Designing a minibinder for an RNA ligase/cyclic nucleotide phosphodiesterase family protein

A surface that mixes aromatic rings with charged and polar groups poses a chemical problem: a binder must cover the rings while giving new partners to the polar groups it removes from water. Here such a surface belonged to an RNA ligase/cyclic nucleotide phosphodiesterase family protein from Rosoideae, and the binder was 84 residues long. All structures and binding outcomes were computed, and none was measured.

Target sequence: MPISPEQEALEAQRDAQEVHRYAVWGIIPDNVLSRIKKVMEGLREEFGGPEVEPHITMVGSCLMTEDEAINTFRGACNAIKQFYCKVDNLETSQFYFQCVSLVIEISEDLRWETLRFAGCMGRPFPCMPHLSLLYGYLTEEEKKRAQEKVLAMDESITDLGFTLSRAALYRVNFADRTQKSWEKILECNLRVN

Starting binder and first lead: KERYMPYRGGMIPESVFERLLKFLEKVEKEDPEAKGLSEAQLAELRRQFSEEELAAIQGLFKSNGIDLSSLAEVTINSLNEIFQ

Here is the predicted structure of the unmutated complex.
Amino acid sequence: MPISPEQEALEAQRDAQEVHRYAVWGIIPDNVLSRIKKVMEGLREEFGGPEVEPHITMVGSCLMTEDEAINTFRGACNAIKQFYCKVDNLETSQFYFQCVSLVIEISEDLRWETLRFAGCMGRPFPCMPHLSLLYGYLTEEEKKRAQEKVLAMDESITDLGFTLSRAALYRVNFADRTQKSWEKILECNLRVN
Amino acid sequence: KERYMPYRGGMIPESVFERLLKFLEKVEKEDPEAKGLSEAQLAELRRQFSEEELAAIQGLFKSNGIDLSSLAEVTINSLNEIFQ
């Protein structure tokens, strides 16, 4: 099939675009957002680290042009249903982006929808679902104090539950640990049913 | 008894993973802004890990959706990409 001059122009523009890394973040709903931010702020005041919008990573690193990422992201949001998230535990790790985090229970809905979202974006997954509260590298002693501080600030945070109904597309750079260069490109609603 | 990291990217032995982390932390200290392993660092990686262990490392990235074009891309930053 012949391609139109308009299609040829779009393909040439896309070929000239730089490829970047993109991620899809589940947006934390307003009814729990302030509780989570308060805990994150308290941790940052004691342990440092960047201020990062609370989220659950639905799809990790995708290497695309921005036009490809936007188009694919919109298509994915039209196919993916909103789902309930429940905190399973409070954990620490040696990984910068998961220094102190809330681990999210792997329900069938969460597993299915995140797997489908990843598939729409051209990625095979699973991803361990979590909500990071602190970014950095801490000693084991500091990690223990951080866990104690989280529970002191909000002892019921490990019983937290919420619905993810919106997602955001971010351009990301894992070498930038300040995350200042990370940029939200757009947001979309997930399906209600 | 060898434990594995089943959910974080399939079946990589924990001992291999811990050794990889220590290697990459050392590389990071040498040049925090490097985009990949130098030829010397890549040669050292190949010396410290068997072909089977290197395949397990590549499998960790692939099972987490990160398609490495070469082993030189195995860095602390690309590992942090898995555990974002």
């Amino acid at each position: 099939m012949p391609i139109s001059p308009e299609q040829e122009a779009l393909e040439a523009q896309r070929d000239a675009q730089e490829v970047h890394r993109y991620a899809v973040w589940g947006i934390i709903p307003d009814n729990v957002l302030s509780r989570i931010k308060k805990v994150m702020e308290g941790l940052r005041e004691e342990f440092g680290g960047p201020e990062v919008e609370p989220h659950i990573t639905m799809v990790g690193s995708c290497l695309m042009t921005e036009d490809e990422a936007i188009n694919t992201f919109r298509g994915a949001c039209n196919a993916i249903k909103q789902f309930y998230c429940k905190v399973d535990n409070l954990e620490t790790s040696q990984f910068y982006f998961q220094c102190v985090s809330l681990v999210i229970e792997i329900s069938e809905d969460l597993r299915w929808e995140t797997l489908r979202f990843a598939g729409c974006m051209g990625r095979p997954f699973p991803c361990m679902p979590h909500l990071s509260l602190l970014y950095g590298y801490l000693t084991e002693e500091e990690k223990k104090r951080a866990q104690e501080k989280v529970l002191a600030m909000d002892e019921s945070i490990t019983d937290l539950g919420f619905t993810l109904s919106r997602a955001a597309l971010y351009r990301v750079n894992f070498a930038d640990r300040t995350q200042k260069s990370w940029e939200k490109i757009l947001e979309c609603n997930l399906r209600v049913n | 008894k060898e434990r594995y990291m089943p959910y974080r990217g399939g079946m990589i032995p924990e001992s291999v993973f811990e050794r990889l982390l220590k290697f990459l932390e050392k590389v990071e200290k040498e040049d925090p802004e490097a985009k990949g392993l130098s030829e010397a660092q890549l040669a050292e990686l190949r010396r410290q890990f068997s072909e089977e262990e290197l395949a397990a490392i590549q499998g960790l990235f692939k099972s987490n959706g990160i398609d490495l074009s070469s082993l030189a891309e195995v860095t602390i930053n690309s590992l942090n990409e898995i555990f974002q």

1. The first mutation was F to V at position 83, in a binder loop, where F83 rested on target F95 and hydrogen-bonded through its backbone to target Q98. This variant was predicted to underperform the current lead in binding. No reliable pose emerged, but valine may have been too short to replace the ring.

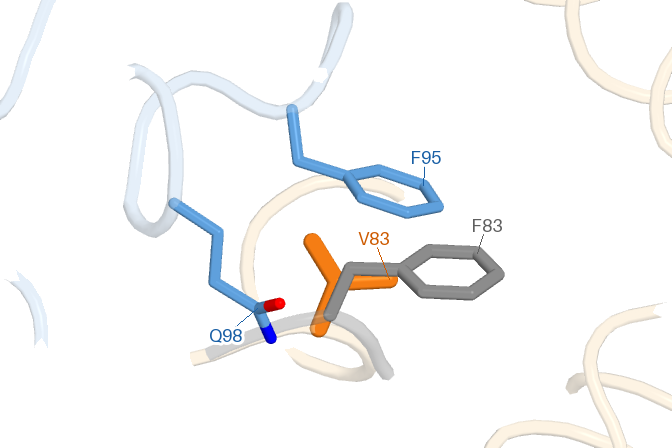
F to V at position 83, with the old side chain gray, the new one orange, and target F95 and Q98 blue. The close-ups each come from a single predicted structure, whose polar contacts are dashed; the description keeps to bonds found in a majority of the models.

2. L to Q at position 21 replaced a helix 1 leucine lying against target Q94. Predicted binding appeared essentially unaffected, and leucine was retained. Q21 only grazed target Q94 and Y137. New contacts elsewhere may have compensated: binder M5 and F17 met target F95 and Q94, respectively, and the binder's N64 backbone hydrogen-bonded to target R123.

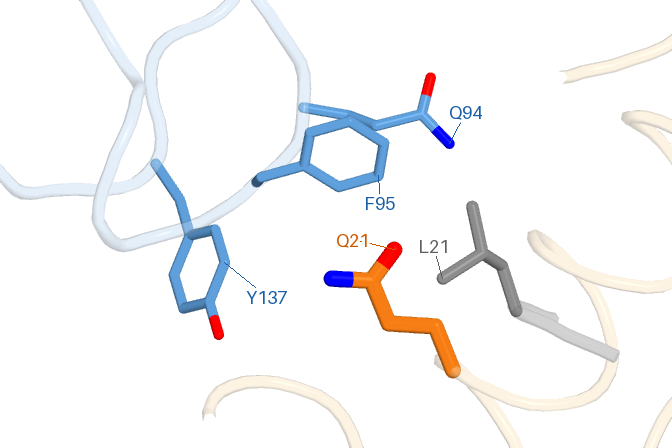
L to Q at position 21, with target Q94, F95 and Y137.

3. E to W at position 81 altered helix 4, where E81 nestled among target R21, S61 and F174, forming a salt bridge with the arginine and a hydrogen bond with the serine. Predicted affinity sank below that of the current lead. No dependable pose was found, but a bulky, neutral indole presumably could not replace the charge pair.

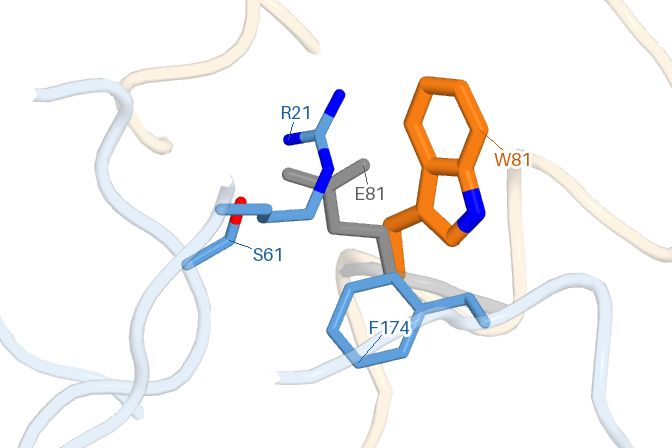
E to W at position 81, with target R21, S61 and F174.

4. F to D at position 17 exchanged a helix 1 ring, which leaned on target F95, for a carboxylate. The modelled grip loosened. The binder's placement was uncertain, though a short, strongly hydrated acid would probably make a poor partner for an aromatic face.

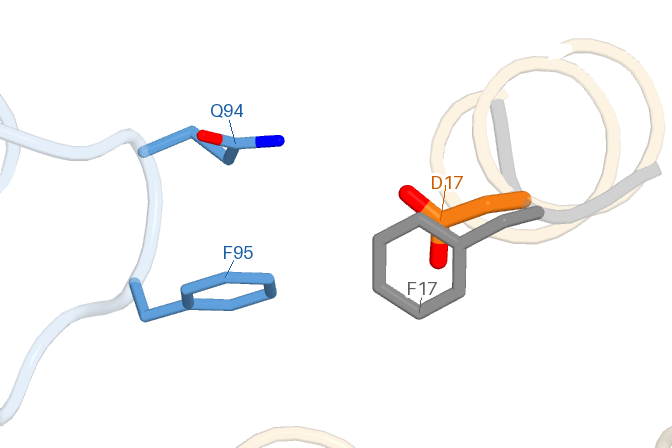
F to D at position 17, overlaid on the earlier design's pose, with target Q94 and F95.

5. E to Y at position 28 replaced the helix 1 glutamate that formed a salt bridge with target R177. The variant was computed to bind less well than the current lead. Its contacts could not be assigned, but loss of the negative charge was a plausible cause.

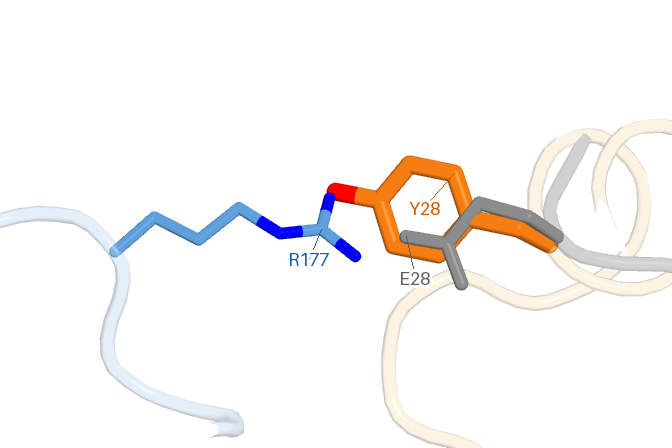
E to Y at position 28, overlaid on the earlier design's pose, with target R177.

6. N to F at position 80 changed a helix 4 residue that sat against target F97 and hydrogen-bonded to target Y137. The mutation appeared to impair predicted binding. No trustworthy pose resulted; despite the aromatic neighbours, phenylalanine may have been too large, and its ring could not supply the amide's hydrogen bond.

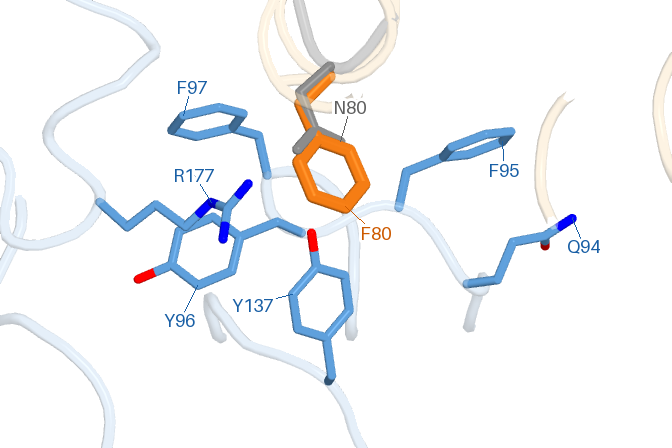
N to F at position 80, overlaid on the earlier design's pose, with target residues including F97 and Y137.

7. E to N at position 81 put a shorter amide in place of the acid contacting target R21, S61 and F174. Expected affinity fell below that of the current lead. Although the pose was unresolved, the result suggested that polarity alone was insufficient without glutamate's charge or reach.

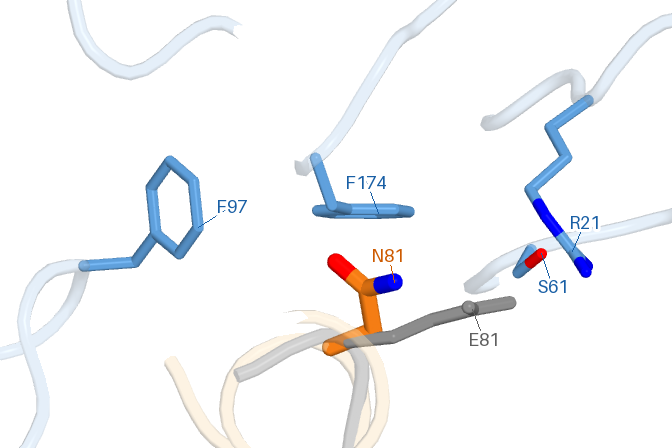
E to N at position 81, overlaid on the earlier design's pose, with target R21, S61, F97 and F174.

8. L to M at position 21 replaced the branched side chain beside target Q94 with an unbranched one. The grip was predicted to loosen. No reliable geometry was available to explain why methionine fared poorly where the similarly flexible glutamine had been tolerated.

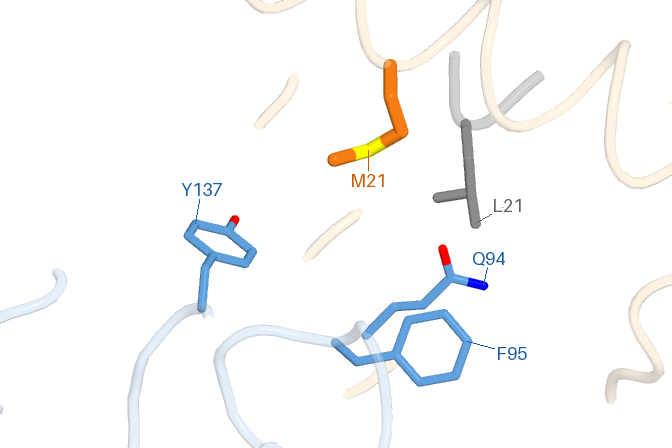
L to M at position 21, with target Q94, F95 and Y137.

9. E to F at position 81 substituted a nonpolar ring for the glutamate that bonded to target R21 and S61 and touched F174. In the calculations, this binder underperformed the current lead. Its placement was uncertain, but every replacement tried here removed the carboxylate, pointing to a need for that group.

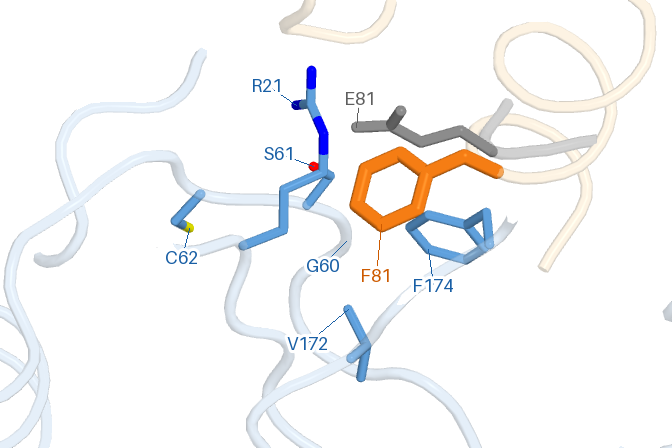
E to F at position 81, overlaid on the earlier design's pose, with target residues including R21, S61 and F174.

10. E to Q at position 25 neutralized a helix 1 residue with no persistent target contact. The mutation appeared to improve predicted binding, and this variant became the current lead. Q25 just brushed target Y137, binder M5 gained contact with target F95, and binder G65 lost its backbone hydrogen bond to target R123. Removing a charge may have eased the helix's approach, but the contacts gave no clear explanation.

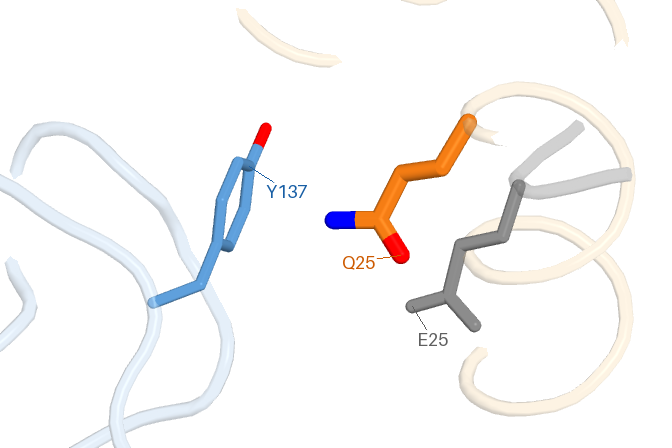
E to Q at position 25, with target Y137.

11. E to I at position 14 placed a branched hydrocarbon in helix 1, where glutamate had scarcely reached target Q94. Predicted affinity rose far above that of the current lead, and I14 was carried forward with Q25. Binder I14, E18 and L21 now all pressed against target F95, while binder M5 left it. At target F125, binder S63 gained contact and binder R8 lost it. The likely benefit was fuller nonpolar coverage of the F95 ring.

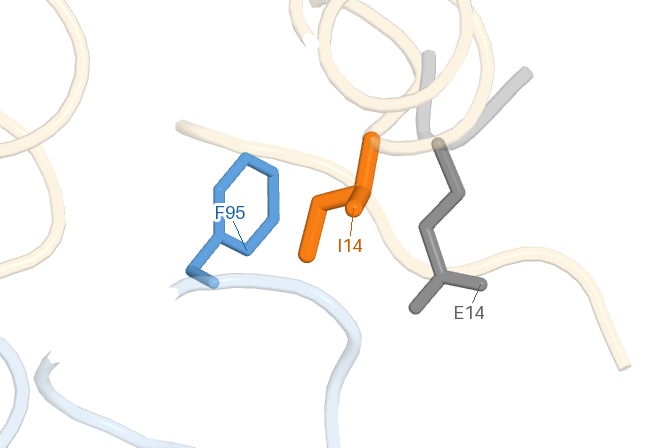
E to I at position 14, with the old binder overlaid on the new pose beside target F95.

12. R to Y at position 3 changed a loop arginine that lightly touched target E91. The modelled grip neither tightened nor loosened appreciably, so arginine stayed. Y3 had no consistent partner, suggesting that the original contact had contributed little.

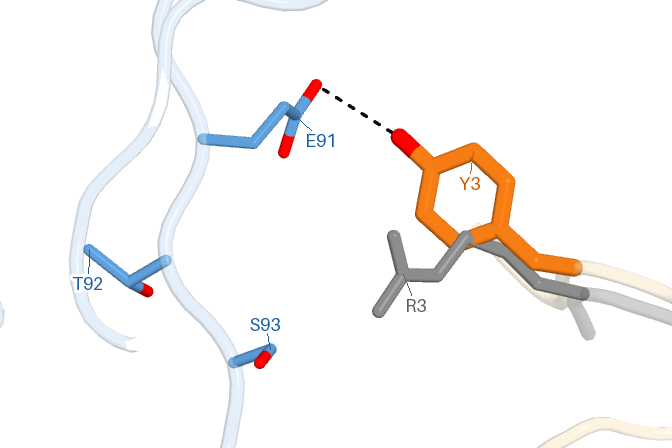
R to Y at position 3, with target E91, T92 and S93.

13. N to D at position 80 turned the amide contacting target F97 and Y137 into an acid of similar size. The variant was predicted to bind less well than the current lead. D80 stayed against F97 but lost the Y137 hydrogen bond and formed a salt bridge with target R177, which no longer paired with binder E28. Binder L21 also lost contact with Y137, and binder Q84 lost a backbone hydrogen bond to target Q98. The acid may have competed with E28; together with the phenylalanine result, this suggested that a small, neutral hydrogen-bonding group suited the position.

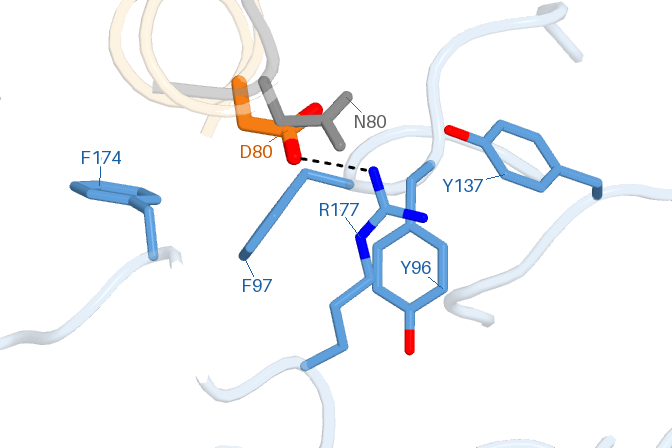
N to D at position 80, with target residues including F97, Y137 and R177.

14. Y to H at position 7 put a smaller ring in a loop where tyrosine, in the current lead, only skimmed target F125. The mutation appeared to leave predicted binding about the same and was not kept. H7 made no lasting contact, so this position probably carried little of the interface.

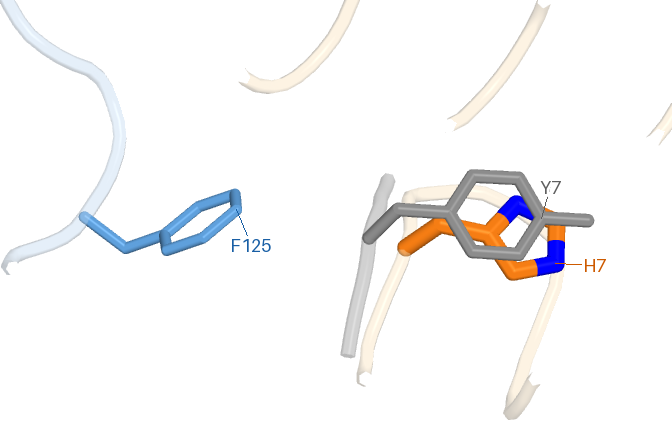
Y to H at position 7, with target F125.

15. F to M at position 17 exchanged the ring resting on target F95 for a flexible thioether. Computed affinity rose above that of the current lead, and the mutation was kept. M17 maintained the F95 contact, although binder L21 lost its contact with target Y137. Methionine, nonpolar unlike the earlier aspartate, may have fitted the ring more comfortably, though the contacts alone did not establish this.

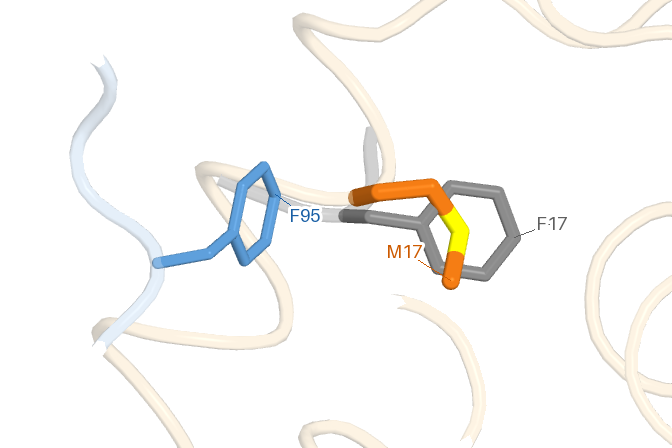
F to M at position 17, with target F95.

The best design combined E to I at position 14, F to M at position 17 and E to Q at position 25. It was predicted to bind far better than the start, with a confidently modelled interface.

Final sequence: KERYMPYRGGMIPISVMERLLKFLQKVEKEDPEAKGLSEAQLAELRRQFSEEELAAIQGLFKSNGIDLSSLAEVTINSLNEIFQ

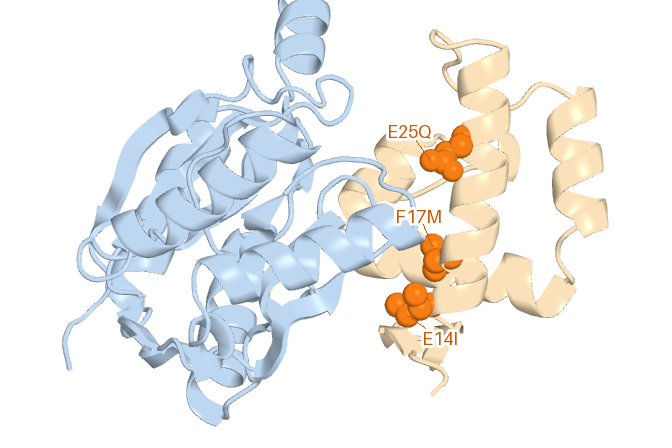
The final complex, with the target pale blue, the binder pale orange, and side chains differing from the start as orange spheres.

Overall, the predictions favored nonpolar side chains around target F95: isoleucine at binder position 14, methionine at 17, leucine at 21 (where glutamine was also tolerated) and phenylalanine at 83. They also favored specific polar pairings, with binder E81 meeting target R21 and S61, binder E28 meeting target R177, and binder N80 meeting target Y137. Glutamine was preferred to glutamate at binder position 25, while the mutations at 3 and 7 made little difference. The predictions argued against acids at 14, 17 and 80, aromatic replacements at 28, 80 and 81, asparagine at 81, methionine at 21 and valine at 83.